User: How can a small protein grip a site that combines a strand's polar backbone with greasy side chains and a neighboring helix? The target is an Lrp/AsnC family transcriptional regulator from a Paracoccaceae bacterium.

Target: MKPLDTLDRAILRALQRDASLSQRALADAVGLSQTACARRLAALQEAGVLTGSGARLSPDKVGLGMTVFVMVRTRHHSRDWLAEFRRVVLAIPNVIDFYRIAGDYDYLLKIVAEDMNAFDAVYQRLIERIELDTVTSFITMEAIADQRALPV

Starting binder: MDELDKMIDYVLEGMDMEVRSRNKNMTEEYYAADDDGNYVYGSVTPELDGDTLTLTVKLEIKIKN

The predicted pose of the binder on its target:
Amino acid sequence: MKPLDTLDRAILRALQRDASLSQRALADAVGLSQTACARRLAALQEAGVLTGSGARLSPDKVGLGMTVFVMVRTRHHSRDWLAEFRRVVLAIPNVIDFYRIAGDYDYLLKIVAEDMNAFDAVYQRLIERIELDTVTSFITMEAIADQRALPV
Amino acid sequence: MDELDKMIDYVLEGMDMEVRSRNKNMTEEYYAADDDGNYVYGSVTPELDGDTLTLTVKLEIKIKN
Repeated sequence: MKPLDTLDRAILRALQRDASLSQRALADAVGLSQTACARRLAALQEAGVLTGSGARLSPDKVGLGMTVFVMVRTRHHSRDWLAEFRRVVLAIPNVIDFYRIAGDYDYLLKIVAEDMNAFDAVYQRLIERIELDTVTSFITMEAIADQRALPV
Repeated sequence: MDELDKMIDYVLEGMDMEVRSRNKNMTEEYYAADDDGNYVYGSVTPELDGDTLTLTVKLEIKIKN
């Protein structure tokens, strides 16, 4: 994979600020011709550096203002059990981030819900069919910074 | 003050749900903290022996002066 150069990074920063930029506006913003910008953009997409785009939403205004980080220690480690666990988690749309982690816990989930009652409902779906050892919920009181751009 | 009460409410609500569900299988822990060094921690730990379910409940509230 070719290393990112200064102009590639400028394109990525511009797109992270506003993915709705036209190719002309993007080229102007980074000081490239439209042809040169289009060529670099295509290469970035082909290399898988750009994975997509989407809208940013206010969690509060869409009724998902409660975020809970949930750490999970699994009791079972068989291949079939882990596959079922992952399938169950991925079927729950309120789980918006899902990581396998190192240390005393095995997984970290970011769960969004309207309130603690709604969080309980998501949680019950998670544990309904899956036997876990320990689940520790870290209830966030304030989102000081969330979903910031990657520092390219 | 208001934030500590919210933290207590959130942790108690989580624990209440687990107690009422009669969870048999896993330890449940809840944690909230503020910028002043206060935190609230709660846990519900099950033990099933025959037909008897024992739920050990712990609530810790750290209040920093």

Model: It has to satisfy backbone hydrogen bonds while covering nonpolar surface. This binder pairs its first strand with the target's strand and lays its first helix alongside. All structures and outcomes here are computed, not measured. The binder has 65 residues, and every residue I name with a higher number is the target's. Each trial modifies the reference, the best design so far.

User: Is Lys6Gly/Met7Gln/Ala32Lys harmful or helpful to the complex?

Model: Helix residues Lys6 and Met7 rest against target Met141, while strand residue Ala32 grazes Ile139 and Met141. The prediction is very harmful, with no reliable binding mode. Lost nonpolar contact may contribute, but the mutations cannot be separated.

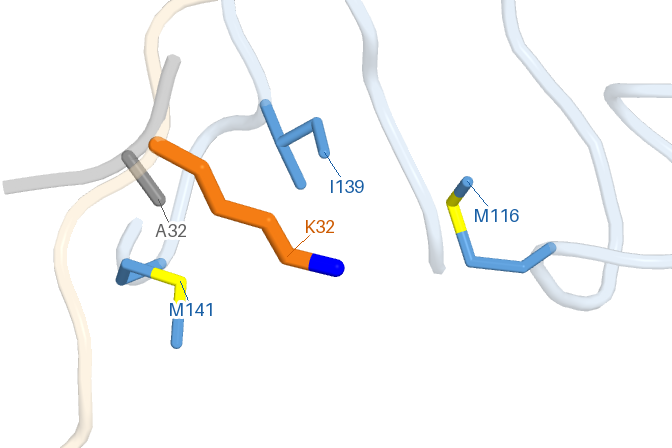
Ala32Lys overlaid on the reference pose, with the old side chain gray, the new one orange, and target Met116, Ile139 and Met141 blue. Each close-up shows one of several predicted models, with close polar atoms joined by dashes; the text goes by what most predictions agree on, which may be fewer bonds.

User: Does Glu28His strengthen the binder's hold?

Model: Glu28, on the strand, lies against target Tyr123 and hydrogen-bonds to it. Yes, predicted binding strengthens, making this the reference. Histidine keeps both interactions, and Glu18 gains a hydrogen bond to Gln124. A ring may suit the aromatic neighbor better than a carboxylate.

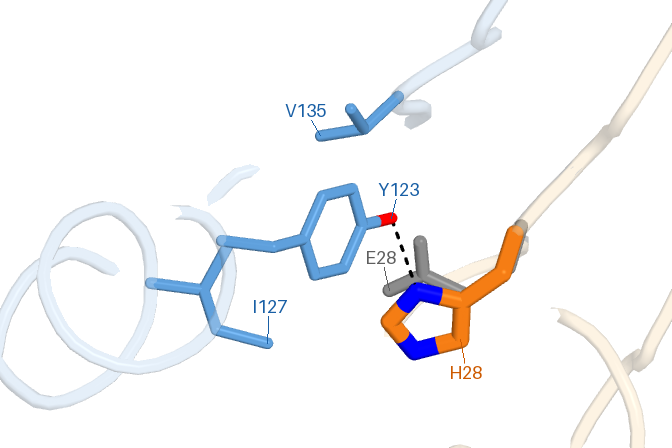
Glu28His with target Tyr123, Ile127 and Val135.

User: Does Tyr31Arg/Ala32Gly compromise binding?

Model: Tyr31 covers target Thr136 and Phe138 and pairs its backbone with Ser137 and Ile139; Ala32 brushes Ile139 and Met141. Yes, predicted binding is severely compromised, and no dependable pose emerges. Losing the ring, loosening the strand with glycine, or both could be responsible.

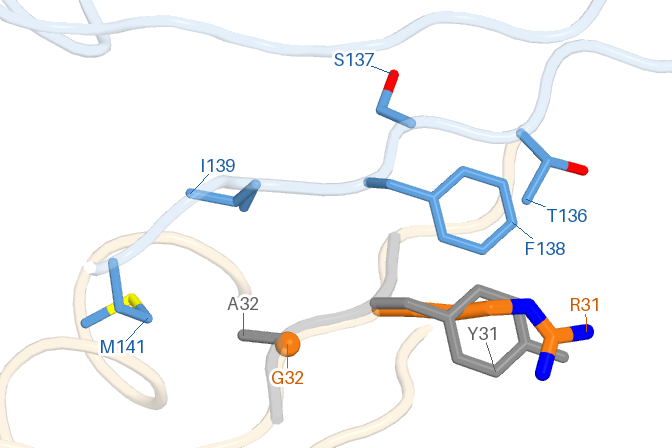
Tyr31Arg/Ala32Gly with target Thr136, Phe138, Ile139 and Met141.

User: With Gly14Leu, would binding suffer?

Model: Gly14, in the helix, only just reaches target Met116. Yes, modelled binding suffers greatly. Leucine contacts Met116, Phe119 and Ile139, but Tyr10 loses Met66, and Glu18 loses Tyr123 and Gln124. The added bulk probably displaces the helix.

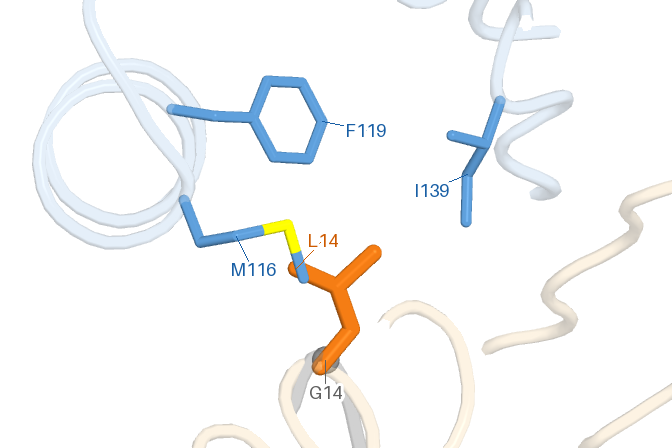
Gly14Leu with target Met116, Phe119 and Ile139.

User: Is Gly14Phe harmful or helpful?

Model: It replaces the same glycine beside Met116 and is predicted to be very harmful. The binder has no convincing placement. Both substitutions suggest there is little room here.

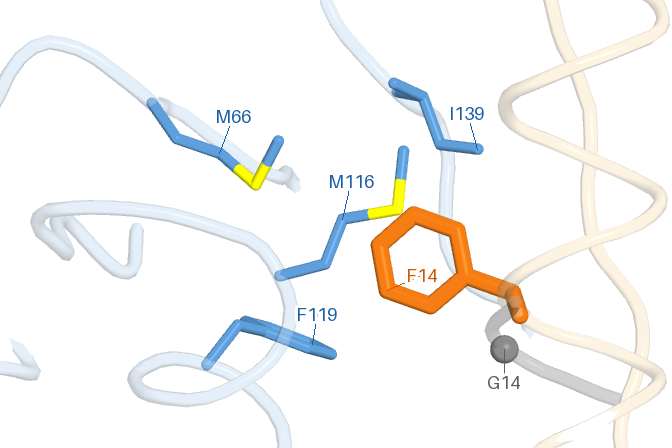
Gly14Phe with target Met66, Met116, Phe119 and Ile139.

User: Does Tyr10Glu/Ala32Pro strengthen the hold?

Model: Helix residue Tyr10 nestles among target Met66, Met116, Ile139 and Met141, and Ala32 skims the last two. No, predicted binding is far weaker, without a reliable pose. Charge in a greasy patch and proline in a strand are both plausible causes.

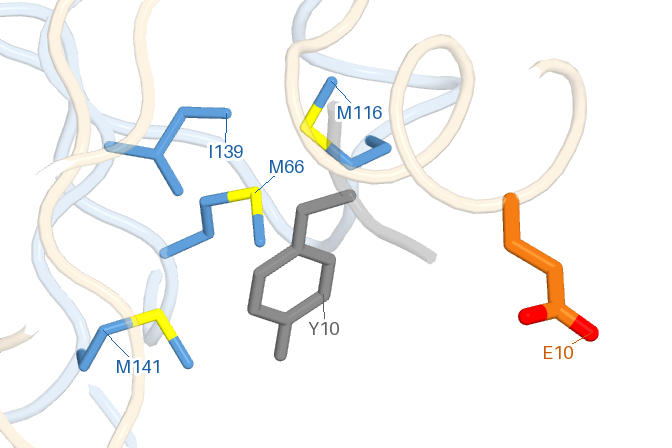
Tyr10Glu overlaid on the reference pose, with target Met66, Met116, Ile139 and Met141.

User: Does Glu3Ala/Glu18Leu/Ala32Val compromise binding?

Model: In the helix, Glu3 grazes target Met141, while Glu18 touches Tyr123, bonds to Gln124 and sits near the like-charged Asp120. Ala32 skims Ile139 and Met141. No, the prediction roughly matches the reference, which stays. Val32 packs more fully and Ala3 still grazes Met141, but Leu18 only brushes Tyr123 and Ile127, and Met26 loses Val135. Gains and losses may cancel.

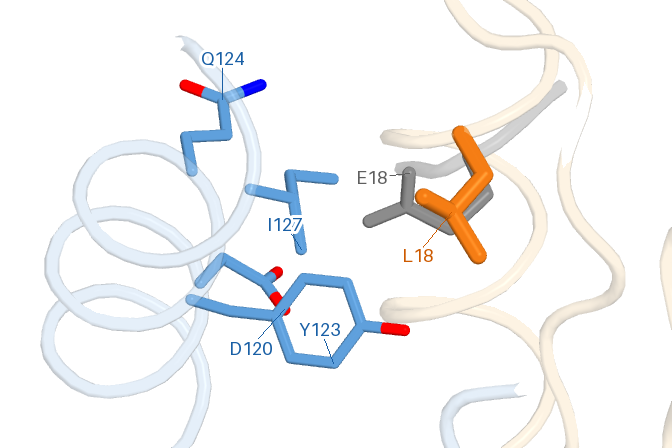
Glu18Leu with target Asp120, Tyr123, Gln124 and Ile127.

User: Would binding suffer with Tyr31Phe?

Model: Tyr31 lies over target Thr136 and Phe138. No, it is expected to hold steady, so the reference stands. Phenylalanine retains the backbone pairing and the Phe138 contact, suggesting the hydroxyl is dispensable.

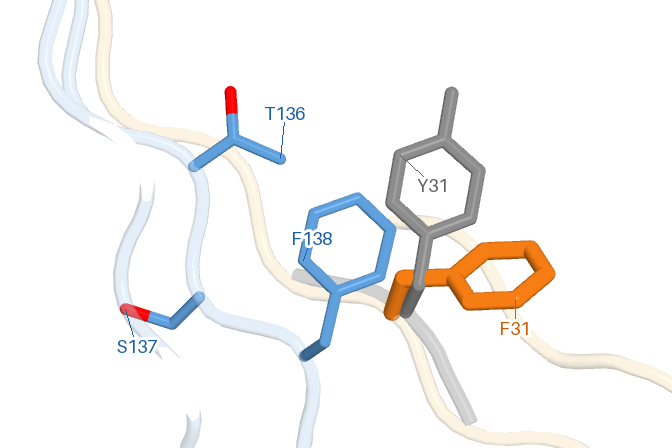
Tyr31Phe with target Thr136, Ser137 and Phe138.

User: Is Met15Val/Thr27Ile/Tyr31Phe harmful or helpful?

Model: Helix residue Met15 has no lasting target contact. Strand residue Thr27 touches Thr134 and pairs with Asp133 and Val135, while Tyr31 covers Thr136 and Phe138. The prediction is helpful, and all three carry forward. Their contacts persist, Met17 reaches Asn117, His28 reaches Val135, and Glu18's hydrogen bond moves from Gln124 to Tyr123. Tyr31Phe alone is neutral, so the others probably matter, individually or in combination.

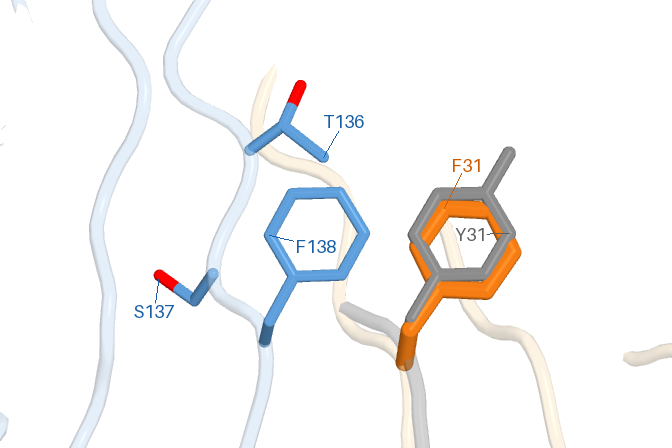
Tyr31Phe in the triple mutant, with target Thr136, Ser137 and Phe138.

User: Does Met26Phe strengthen the hold?

Model: Met26, in the loop before the strand, leans on target Ile127 and Leu132. No, computed binding gets much weaker. Phenylalanine keeps those neighbors and adds Asp133 and Val135, so the contacts don't explain the loss. Perhaps the rigid ring fits poorly.

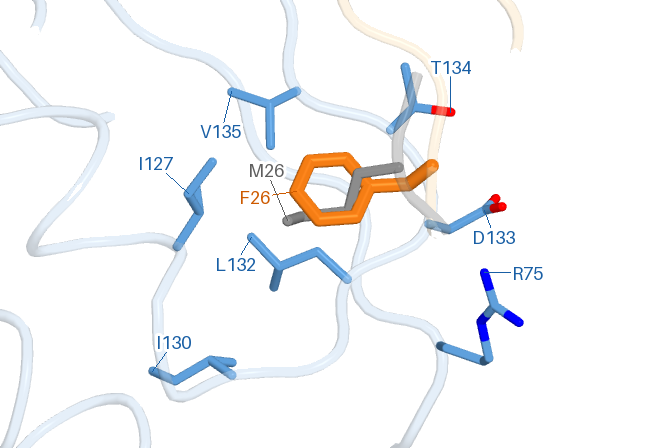
Met26Phe with target Ile127, Leu132, Asp133 and Val135.

User: Does Lys6Phe compromise binding?

Model: In this reference, Lys6 lightly touches target Met141. Yes, the predicted loss is large. Phenylalanine settles against Met66, Met116, Ile139 and Met141, while Tyr10 loses Met66 and Met141, and Glu13 approaches the like-charged Asp120. The two rings seem to compete for one patch.

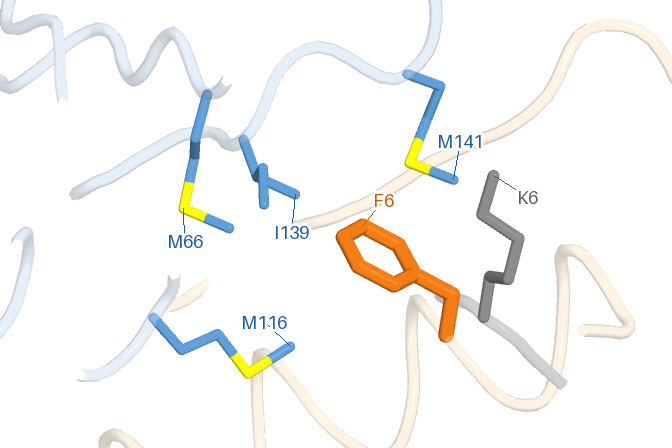
Lys6Phe with target Met66, Met116, Ile139 and Met141.

User: Would binding suffer with Glu18Val/Asn25Lys?

Model: Glu18 hydrogen-bonds to target Tyr123; loop residue Asn25 bonds to Glu131 and, through backbone, Arg75. No, modelled binding holds steady, and the reference stays. Val18 scarcely reaches Tyr123, while Lys25 keeps the Arg75 bond and rests against Glu131. Charge attraction may offset the lost hydrogen bonds.

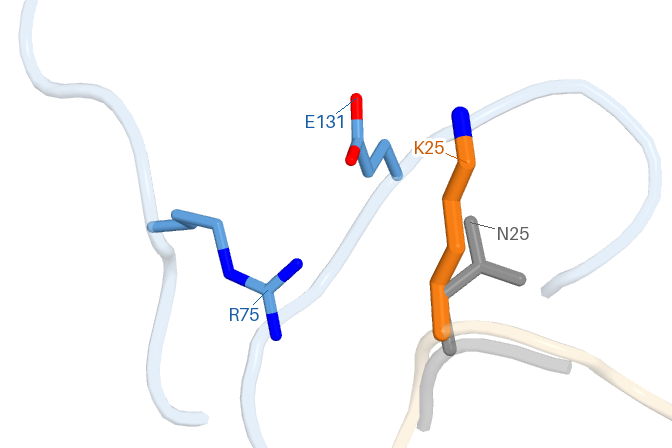
Asn25Lys with target Arg75 and Glu131.

User: Is Met26Ile/Tyr30Phe harmful or helpful?

Model: Met26 contacts target Ile127 and Leu132, and strand residue Tyr30 contacts Ser137. The pair is predicted to help and becomes the reference. Both keep their neighbors, with Ile26 adding Val135 and Phe30 adding Ile139. A better nonpolar fit is plausible, though Phe26 also reaches Val135, so that contact alone is insufficient.

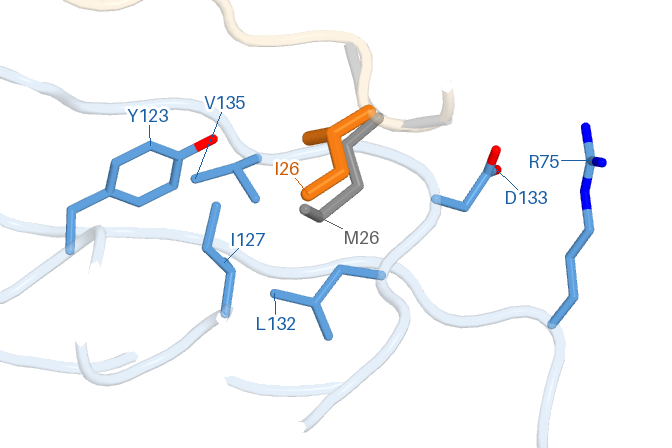
Met26Ile with target Ile127, Leu132 and Val135.

User: Does Phe30Val strengthen the hold?

Model: Phe30 spans target Ser137 and Ile139. No, predicted binding weakens sharply. Valine retains only Ile139, Ile26 loses Val135, and His28 loses its hydrogen bond to Tyr123. The ring may help seat the whole strand.

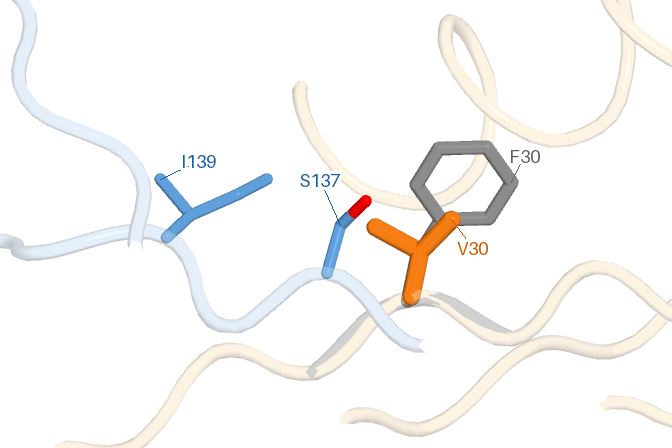
Phe30Val with target Ser137 and Ile139.

User: Does Tyr10Ile/Ile27Leu compromise binding?

Model: Tyr10 occupies the target's methionine-rich patch; Ile27 touches Thr134 and pairs with Asp133 and Val135. Yes, computed binding is badly compromised, leaving no trustworthy pose. Isoleucine may underfill the patch, or leucine may support the strand less well.

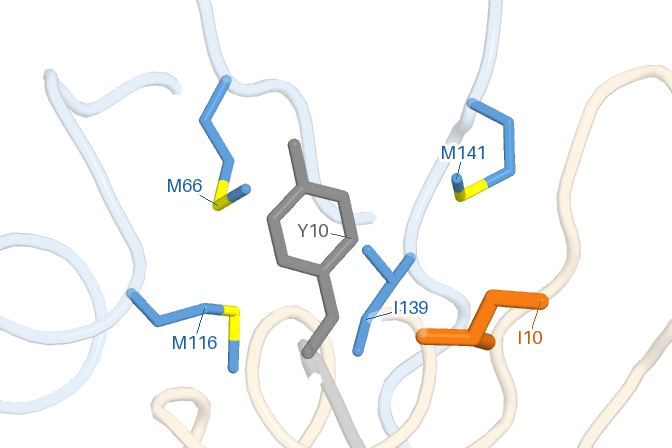
Tyr10Ile overlaid on the reference pose, with target Met66, Met116, Ile139 and Met141.

User: Would binding suffer with Met17Phe/Arg22Gly?

Model: Helix residue Met17 meets target Met116, Asn117 and Asp120; loop residue Arg22 has no persistent partner there. No, predicted binding holds steady, and neither is kept. Phe17 meets the same residues and Gly22 none, suggesting that position 17 has room for a ring.

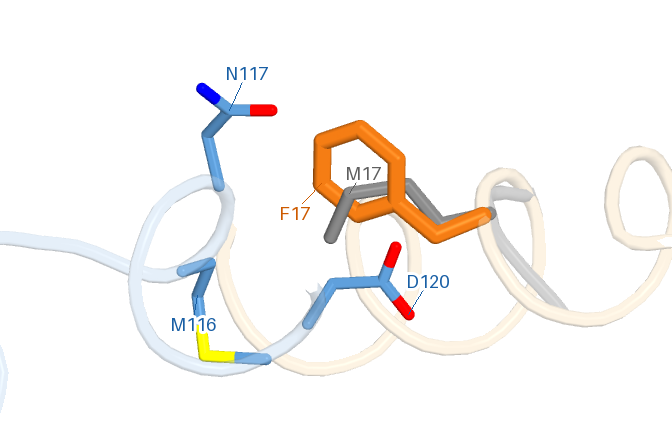
Met17Phe with target Met116, Asn117 and Asp120.

User: Is Asp5Glu harmful or helpful?

Model: Asp5, in the helix, makes no sustained target contact. Neither: the prediction is roughly neutral, and the reference stands. Glutamate keeps the charge and also stays clear of the target, which probably explains it.

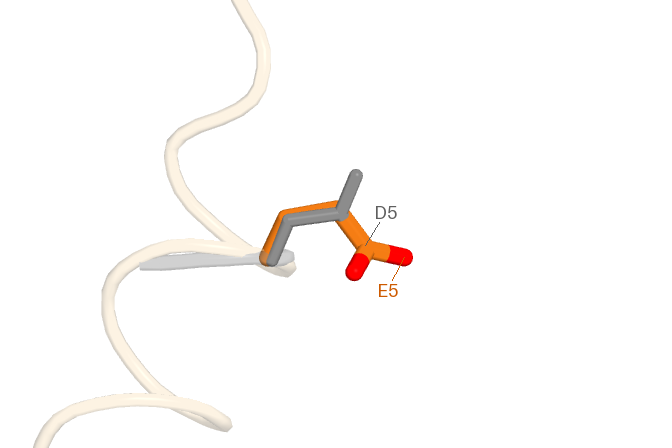
Asp5Glu, with no target residue close enough to draw.

User: Which design is best overall?

Model: The one carrying Met15Val/Met26Ile/Thr27Ile/Glu28His/Tyr30Phe/Tyr31Phe. It is predicted to bind far better than the start, with a confidently modelled interface.

Final binder: MDELDKMIDYVLEGVDMEVRSRNKNIIHEFFAADDDGNYVYGSVTPELDGDTLTLTVKLEIKIKN

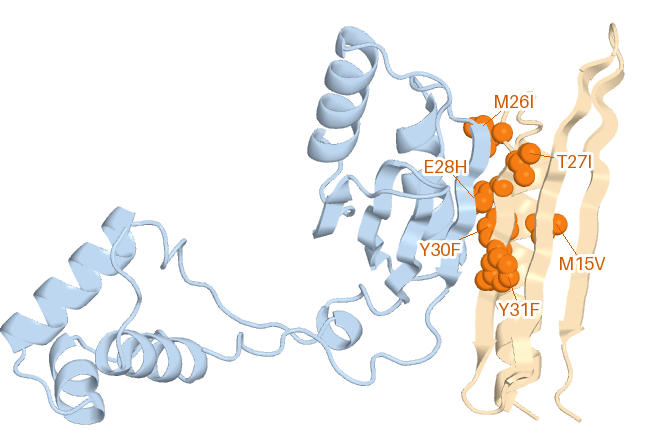
The final complex, with the target pale blue, the binder pale orange and the changed side chains as orange spheres.

User: What does this target want from a binder?

Model: The predictions favor a strand whose positions 27, 29 and 31 pair with the backbone of target Asp133, Val135, Ser137 and Ile139. Along it, they favor histidine at 28 against Tyr123, an aromatic ring at 30 over Ser137 and Ile139, and tyrosine or phenylalanine at 31 against Phe138. Isoleucine appears to suit 26 and 27, though each enters alongside other mutations.

On the binder's helix, they favor keeping Tyr10 in the patch formed by target Met66, Met116, Ile139 and Met141, with glycine at 14. Positions 17 and 18 look more tolerant. They disfavor bulk at 14, phenylalanine at 6 or 26, and shrinking 30 to valine. Charge at 10, 31 or 32, and glycine or proline at 32, are suspect but appear only in combinations. Extra nonpolar contact seems useful only when it fits the existing packing.